The target was the flagellar protein FliT from Massilia: MMNADEVLAVYERVSALNEQMLAAAQRSDWDNLLMLEADCHDQVEVLKKNAPIQGLSSEVRARKIELIQRILACDREIRSITETWTKQLAALLGNTSSQRKLNAAYGMSR

The starting design was a 77-residue minibinder: DDDEERELRRLRRRYLRKRAEVEEELRRARAALAAAAGDPEERERGFERIVLLLLMLAFLDRVYPVEVIKVISDSDD

In silico complex, binder last:
């Protein structure tokens, strides 16, 4: 069972990792992005698997909400970058040979 | 080539399986939040769980396209 300080520390780490992931996406540093995503996924799993924290002060709760909001904002920016890139790649790979690879990866057959 | 296509299909199966698991958890979490109408603390916990599950979907949806591109790039360069 994690206490309030431990939970906030994990949220702080997730927020910091998200900011690093955004910077990596902006630089097209995909190897670093994958490494940071793996680290971030492990931290989110810790939060998901732990029981809800009881007895949080209003100050701790407010900080947690602030961190969650920052994490969601970063996530939306990263998603916008990666979705645009994925669409551009699909368009560039729209020849017959590349269509087979896309079908294997995405299951798109039209 | 055949090895590349096999790896791409393997990546797709793993991704879809993991995504379906998170989506099912999300469906249950949303139902639980809807059932928690009278308890503010229970609703806050429900919101937090939904946020965490949405982040896990985001990770899967970001990681998978990059994994696909790396397999294709390694083969075609």
């Amino acid at each position: 069972m994690m206490n309030a300080d431990e939970v906030l520390a994990v949220y702080e780490r997730v927020s910091a990792l998200n900011e690093q992931m955004l910077a990596a996406a902006q630089r097209s540093d995909w190897d670093n992005l994958l490494m940071l995503e793996a680290d971030c996924h492990d931290q989110v799993e810790v939060l998901k698997k732990n029981a809800p924290i009881q007895g949080l002060s209003s100050e701790v709760r407010a900080r947690k909400i602030e961190l969650i909001q920052r994490i969601l904002a970063c996530d939306r920016e990263i998603r916008s970058i990666t979705e645009t890139w994925t669409k551009q790649l699909a368009a560039l790979l729209g020849n017959t040979s590349s269509q087979r690879k896309l079908n294997a990866a995405y299951g798109m057959s039209r | 080539d055949d090895d590349e296509e096999r790896e791409l299909r393997r990546l797709r199966r793993r991704y879809l399986r993991k995504r379906a698991e998170v989506e099912e958890e999300l469906r249950r979490a949303r139902a639980a939040l809807a059932a928690a109408a009278g308890d503010p603390e229970e609703r806050e916990r429900g919101f937090e769980r939904i946020v965490l599950l949405l982040l896990m979907l985001a990770f899967l949806d970001r990681v998978y396209p990059v994994e696909v591109i790396k397999v294709i790039s390694d083969s075609d360069d």

Nothing was measured in the lab: every structure was computed, and every effect was judged from the predicted interface.

The first design combined Glu4Tyr in the binder's first helix with Val63Leu in its second, and the pair was predicted to be tolerated, with no clear change. Tyr4 gave up the salt bridge and packing that Glu4 had made with target Lys101. The longer Leu63 stayed against target Glu37 and also reached Leu34. The starting sequence remained the working design.

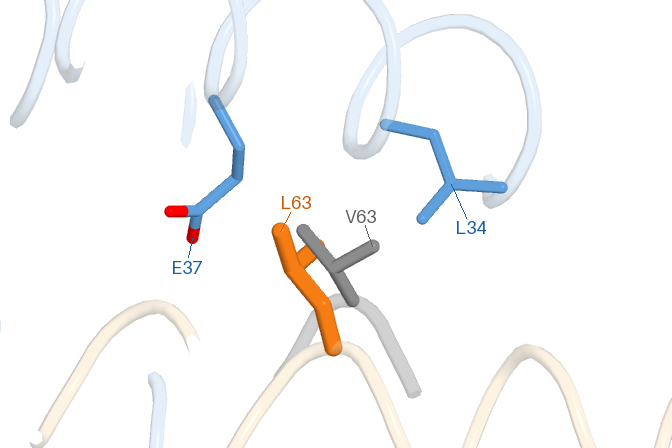
Val63Leu is shown beside target Leu34 and Glu37, with the old side chain gray, the new one orange and target residues blue. These views use one predicted model apiece and draw its polar contacts as dashes; some don't hold up in repeat predictions, and the text doesn't count them.

Leu8Met with Val66Gln was predicted to be damaging. Met8 lay against target Lys101 as leucine had. Val66 had touched both Trp30 and Leu34 of the target, whereas Gln66 kept only Leu34, suggesting that a polar amide suited this hydrophobic patch poorly.

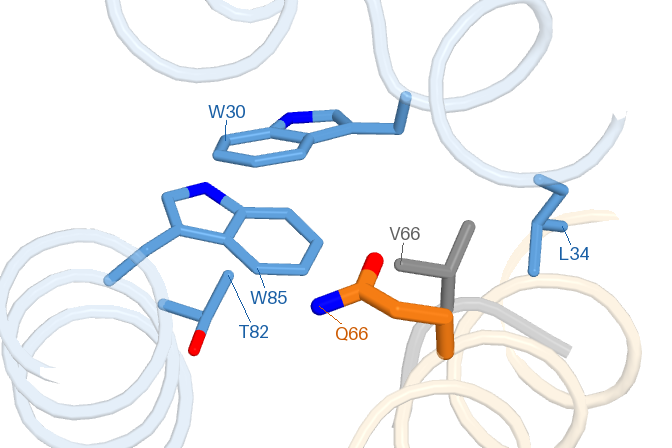
Val66Gln is shown with target Trp30, Leu34, Thr82 and Trp85.

A design carrying Leu8Met, Tyr64Trp, Val68Trp and Lys70Asn was also predicted to be damaging. The binder shifted, and none of the new residues held a steady contact. Tyr64 and Val68 had rested on target Ala105 and Tyr106, where two tryptophans may have been too bulky, and Asn70 lacked the charge that had paired Lys70 with target Asp31.

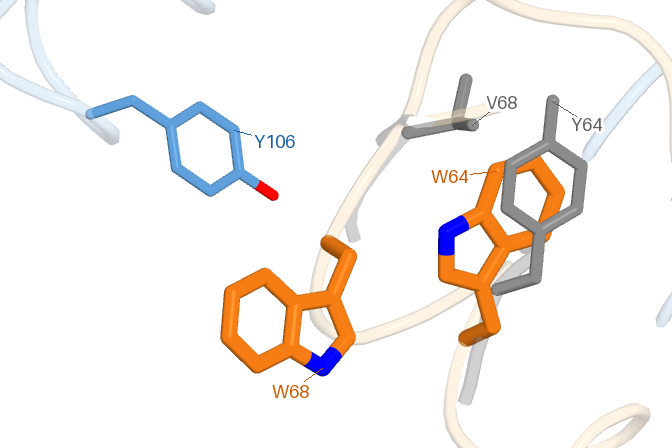
Val68Trp and Tyr64Trp are shown near target Tyr106, with the old binder overlaid on the new pose.

For Glu48Ser with Leu55Phe, both in the second helix, the prediction was damaging. Glu48 had formed a hydrogen bond to target Tyr11 and a salt bridge to Lys64; the short, neutral serine managed only a hydrogen bond to Lys64. Phe55 kept target Ile71 and exchanged Leu72 for Asn18, Cys40 and Val44. This broader packing may not have made up for the lost charge pair.

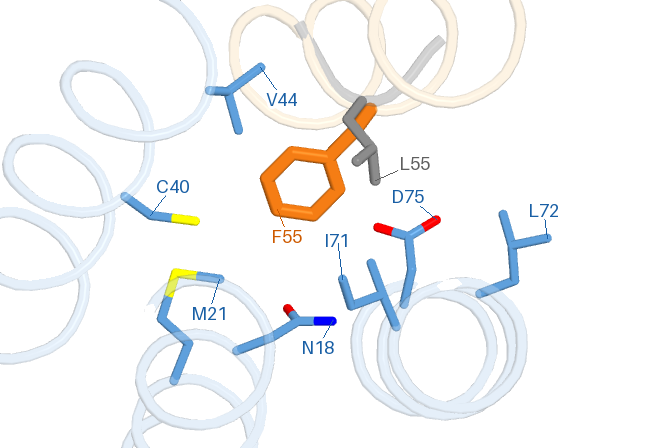
Leu55Phe is shown among target Asn18, Met21, Cys40, Val44, Ile71, Leu72 and Asp75.

Ala58Leu and Ile72Leu together were predicted to be strongly advantageous. Ala58 had only grazed target Asp75 and Arg79, but Leu58 packed against Asp75 and hydrogen-bonded to Arg79 through its own backbone. Position 72 went from brushing target Leu93 to resting on Leu89 and Leu102. Binder Arg62 also gained a hydrogen bond to target Asn18 and contact with Met21. Both leucines appeared to fill loosely packed sites, and this became the working design.

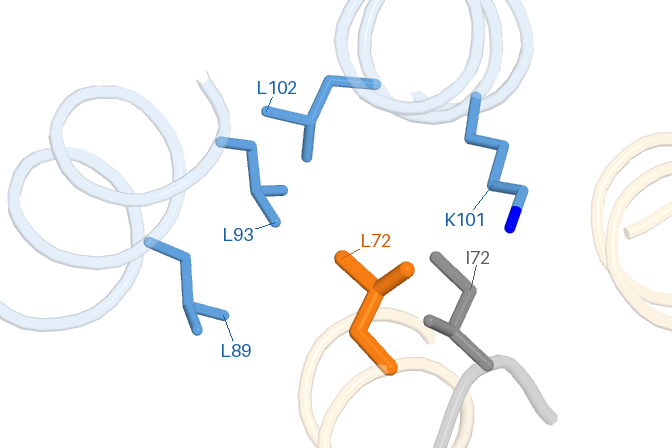
Ile72Leu is shown with target Leu89, Leu93, Lys101 and Leu102.

Adding Glu4Asp, Glu48Gln, Arg49Ser and Leu52Trp was predicted to be damaging. Asp4 preserved the salt bridge to target Lys101, Trp52 touched target Leu47 and Lys48 as leucine had, and Ser49 removed a positive charge near that lysine. Gln48 touched target Ile53 but reduced the Lys64 salt bridge to a hydrogen bond, one plausible cost among the four mutations.

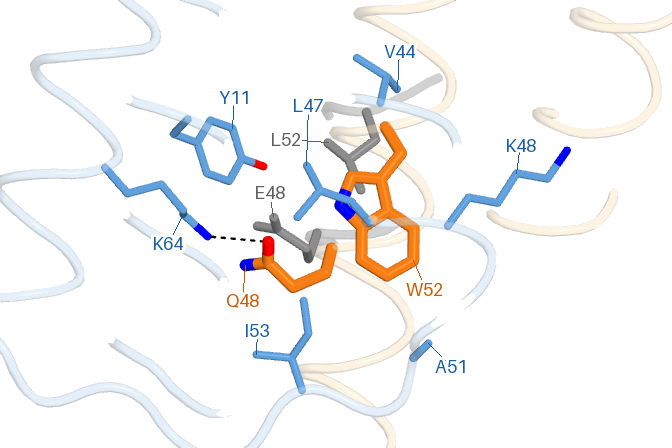
Leu52Trp and Glu48Gln are shown with target Tyr11, Val44, Leu47, Lys48, Ile53 and Lys64.

The combination of Val51Arg and Leu58Phe was predicted to be severely damaging, and the binder adopted a different pose. Position 51, formerly at the edge of target Ile68, now met Leu89, while Phe58 left target Asp75 and Arg79 for Leu33, Leu34, Glu37, Ile78 and Thr82. A long charged residue beside a hydrophobic one, or a ring at position 58, may have been incompatible with the earlier arrangement.

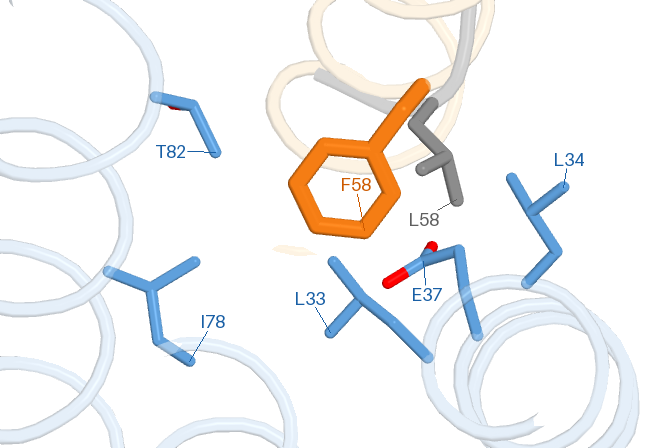
Leu58Phe is shown with target Leu33, Leu34, Glu37, Ile78 and Thr82, with the old binder overlaid on the new pose.

Glu5Val, Leu8Lys, Glu48Val and Leu55Phe were jointly predicted to be severely damaging. No reliable pose emerged, so new contacts could not be read. The mutations removed the acids that had paired with target Arg100 and Lys64, put a positive charge where Leu8 had touched target Lys101, and enlarged a residue near target Leu72.

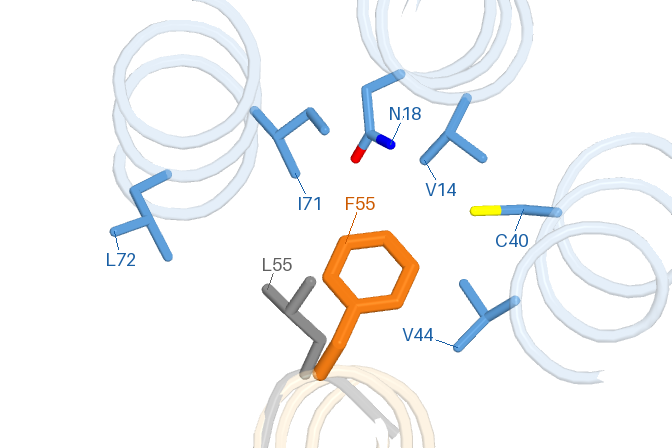
Leu55Phe is overlaid on the working design's pose, near target Val14, Asn18, Cys40, Val44, Ile71 and Leu72.

Glu4Ala with the reversion Leu58Ala was predicted to be damaging. Ala4 still touched target Lys101 but without a salt bridge, and Ala58 lost the Arg79 hydrogen bond and most of its contact with target Asp75. Because losing that salt bridge had been tolerated in the first design, position 58 was the likelier cause.

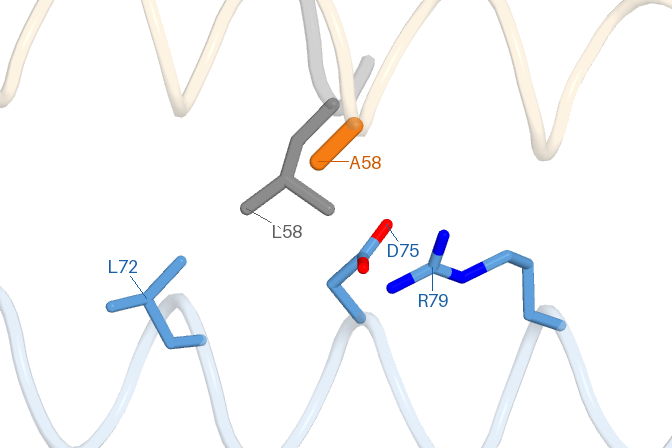
Leu58Ala is shown with target Leu72, Asp75 and Arg79.

Severe damage was predicted for Met56Tyr with Val66Met. Tyr56 retained methionine's contacts with target Val44, Glu45 and Lys48 and added hydrogen bonds to His41 and Glu45. However, the binder shifted, and Met66 left target Trp30 and Leu34 for Thr82 and Trp85, keeping only Leu33. The larger side chains may have displaced the helix despite the new bonds.

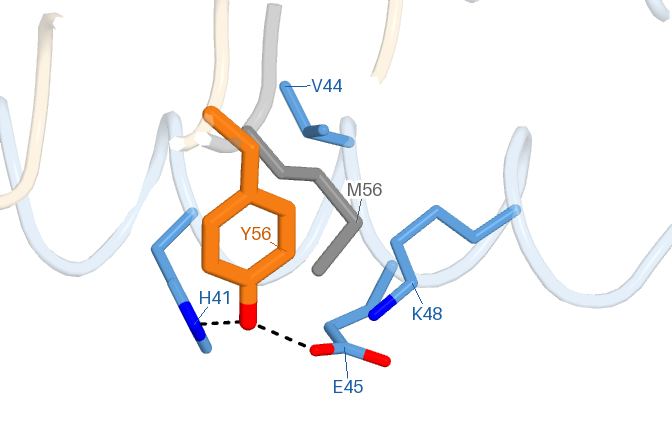
Met56Tyr is shown with target His41, Val44, Glu45 and Lys48.

Leu8Arg, Glu25Asp, Leu52Asn and Val68Thr made a design predicted to be severely damaging. Arg8 withdrew from the like-charged target Lys101, and the shorter Asp25 lost the salt bridge to target Lys48. Thr68 largely let go of target Ala105 and Tyr106. Asn52 kept leucine's contacts and hydrogen-bonded to target Tyr11 and the Leu47 backbone, but placed a polar group on a largely hydrophobic surface.

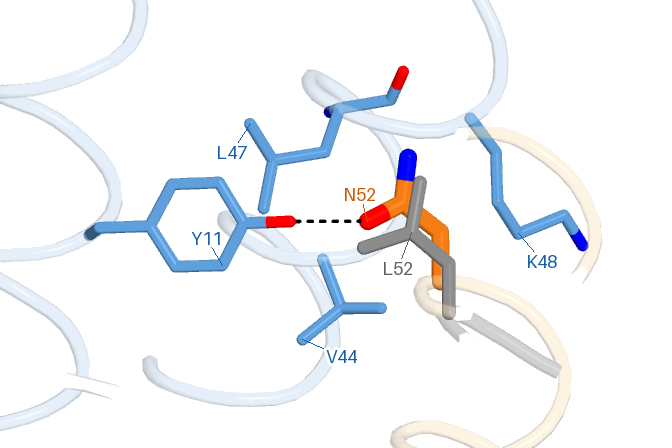
Leu52Asn is shown with target Tyr11, Val44, Leu47 and Lys48.

The set Met56Tyr, Leu58Trp, Leu72Val and Ser73Leu was predicted to be severely damaging and gave no dependable pose. Large rings replaced the residues facing target Val44 and Asp75, so crowding was a possible cause. The mutations near target Leu89 and Trp85, at positions 72 and 73, could not be judged separately.

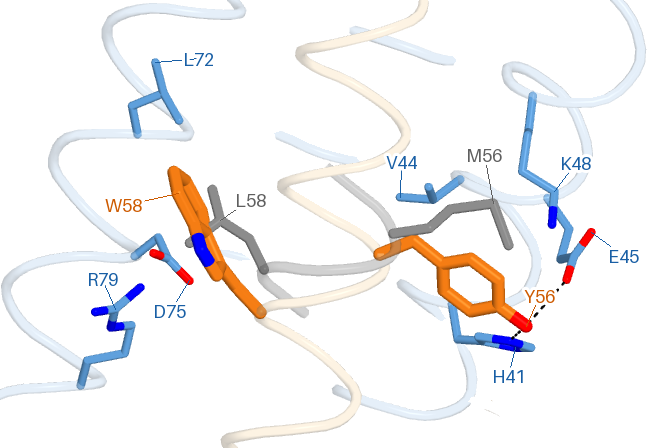
Met56Tyr and Leu58Trp are shown with target His41, Val44, Glu45, Lys48, Leu72, Asp75 and Arg79.

For Glu44Ser with Ile69Phe, the predicted effect was severely damaging. Neither new residue made a steady contact. Glu44 had only skimmed target Arg61, whereas Ile69 had nestled against target Trp30, Thr82 and Trp85, so a poor fit of the rigid phenyl ring seemed the more probable explanation.

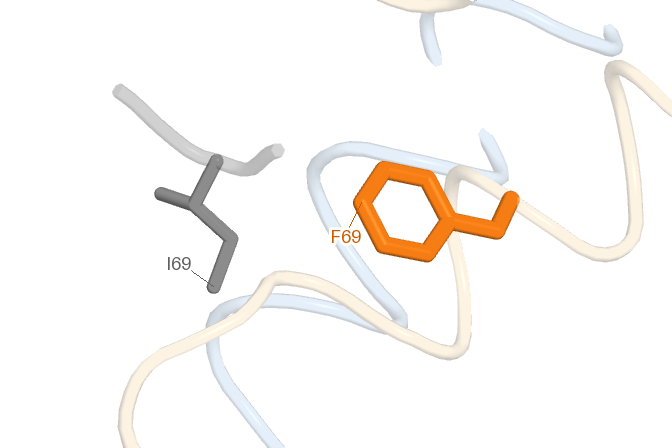
Ile69Phe is shown with the old binder overlaid on the new pose and no target residue near enough to draw.

Leu53Phe with Lys70Pro was likewise predicted to be severely damaging, leaving the binder's placement uncertain. Leu53 had lain against target Lys48, and Lys70 had formed a salt bridge with target Asp31. Proline removed that charge and, lacking a backbone amide hydrogen, may also have distorted the second helix.

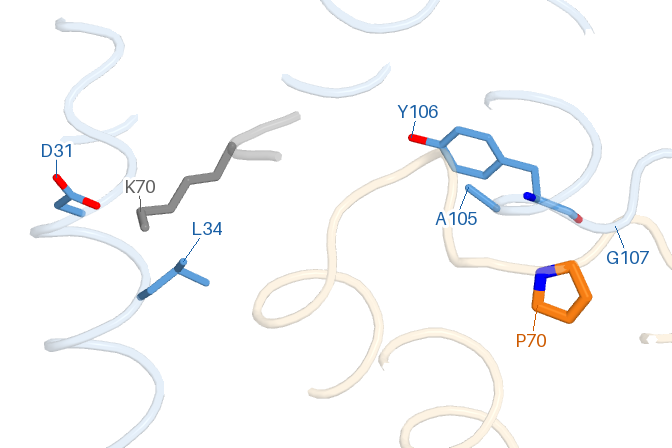
Lys70Pro is overlaid on the working design's pose, near target Asp31, Leu34, Ala105, Tyr106 and Gly107.

Glu5Val, Met56Leu, Leu72Val and Asp76Leu together were predicted to be advantageous. Leu56 kept target Val44 and Lys48 and exchanged Glu45 for His41. Val72 kept target Leu89 and traded Leu102 for Leu93, while Leu76 reached target Leu92 where aspartate had made no steady contact. Better hydrophobic packing may have outweighed the loss of Glu5's contacts with target Arg100 and Lys101, although no single mutation could be credited. This became the working design.

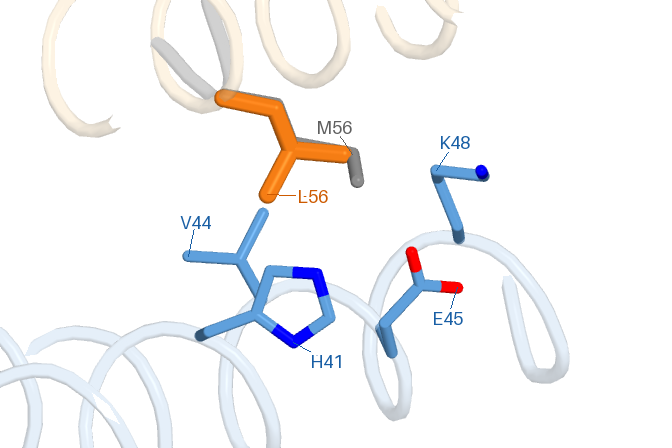
Met56Leu is shown with target His41, Val44, Glu45 and Lys48.

Arg45Phe, Arg49Ile, Leu56Met and Glu67Ser were predicted to be tolerated, with no clear change, and were not carried forward. Phe45 replaced a hydrogen bond to the backbone of target Ile53 with packing against Ala51 and Ile53, and Ile49 removed the like charge beside target Lys48. Met56 lost target His41, and Ser67 loosened the contact with Leu34. Gains and losses may have cancelled.

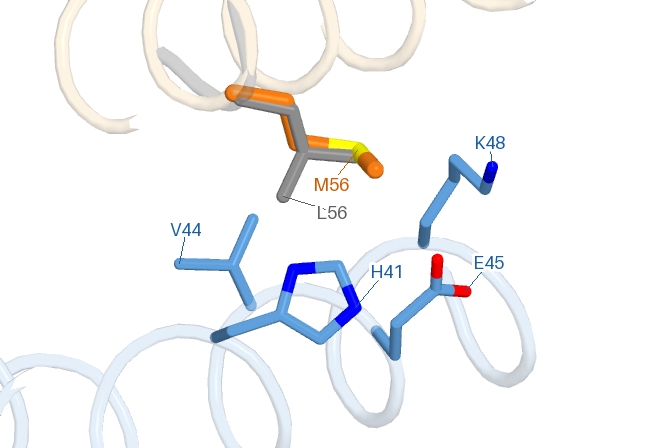
Leu56Met is shown with target His41, Val44, Glu45 and Lys48.

The best design carried Glu5Val, Met56Leu, Ala58Leu, Ile72Val and Asp76Leu, and its confidently modelled interface was predicted to be far better than the starting one: DDDEVRELRRLRRRYLRKRAEVEEELRRARAALAAAAGDPEERERGFERIVLLLLLLLFLDRVYPVEVIKVVSDSLD

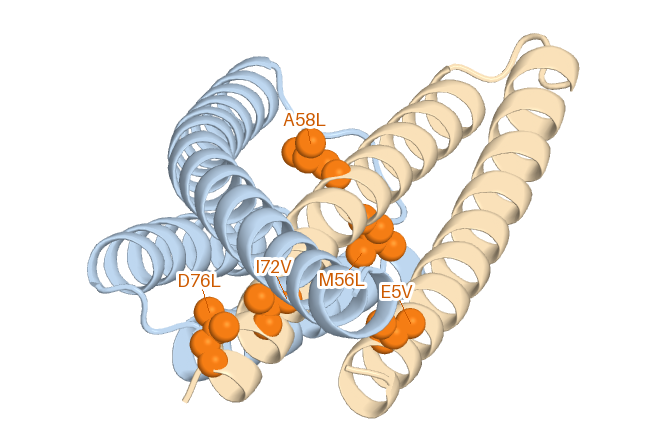
The whole complex is shown with the target pale blue, the binder pale orange and side chains differing from the start as orange spheres.

Overall, the predictions favored a second helix lined with moderately sized aliphatic side chains. These were Leu52 and Leu56 around target Val44 and Lys48, Leu58 against target Asp75, Val66 and Ile69 by target Trp30, and Val72 and Leu76 on the target's Leu89, Leu92 and Leu93 patch. Binder Phe59, never varied, covered target Val14, Cys40, Val44 and Ile71. The favored designs also kept complementary charges: binder Glu25 with target Lys48, Glu48 with Lys64, Arg62 with Glu37 and Asp75, and Lys70 with Asp31. Binder salt bridges from positions 4 and 5 appeared dispensable.

Although mutations were always tested in groups, the predictions argued against aromatic rings at binder positions 55, 56, 58 and 69, alanine at 58, polar or bulkier residues at 52, 66 and 68, loss of the acid at 48, and proline within the second helix.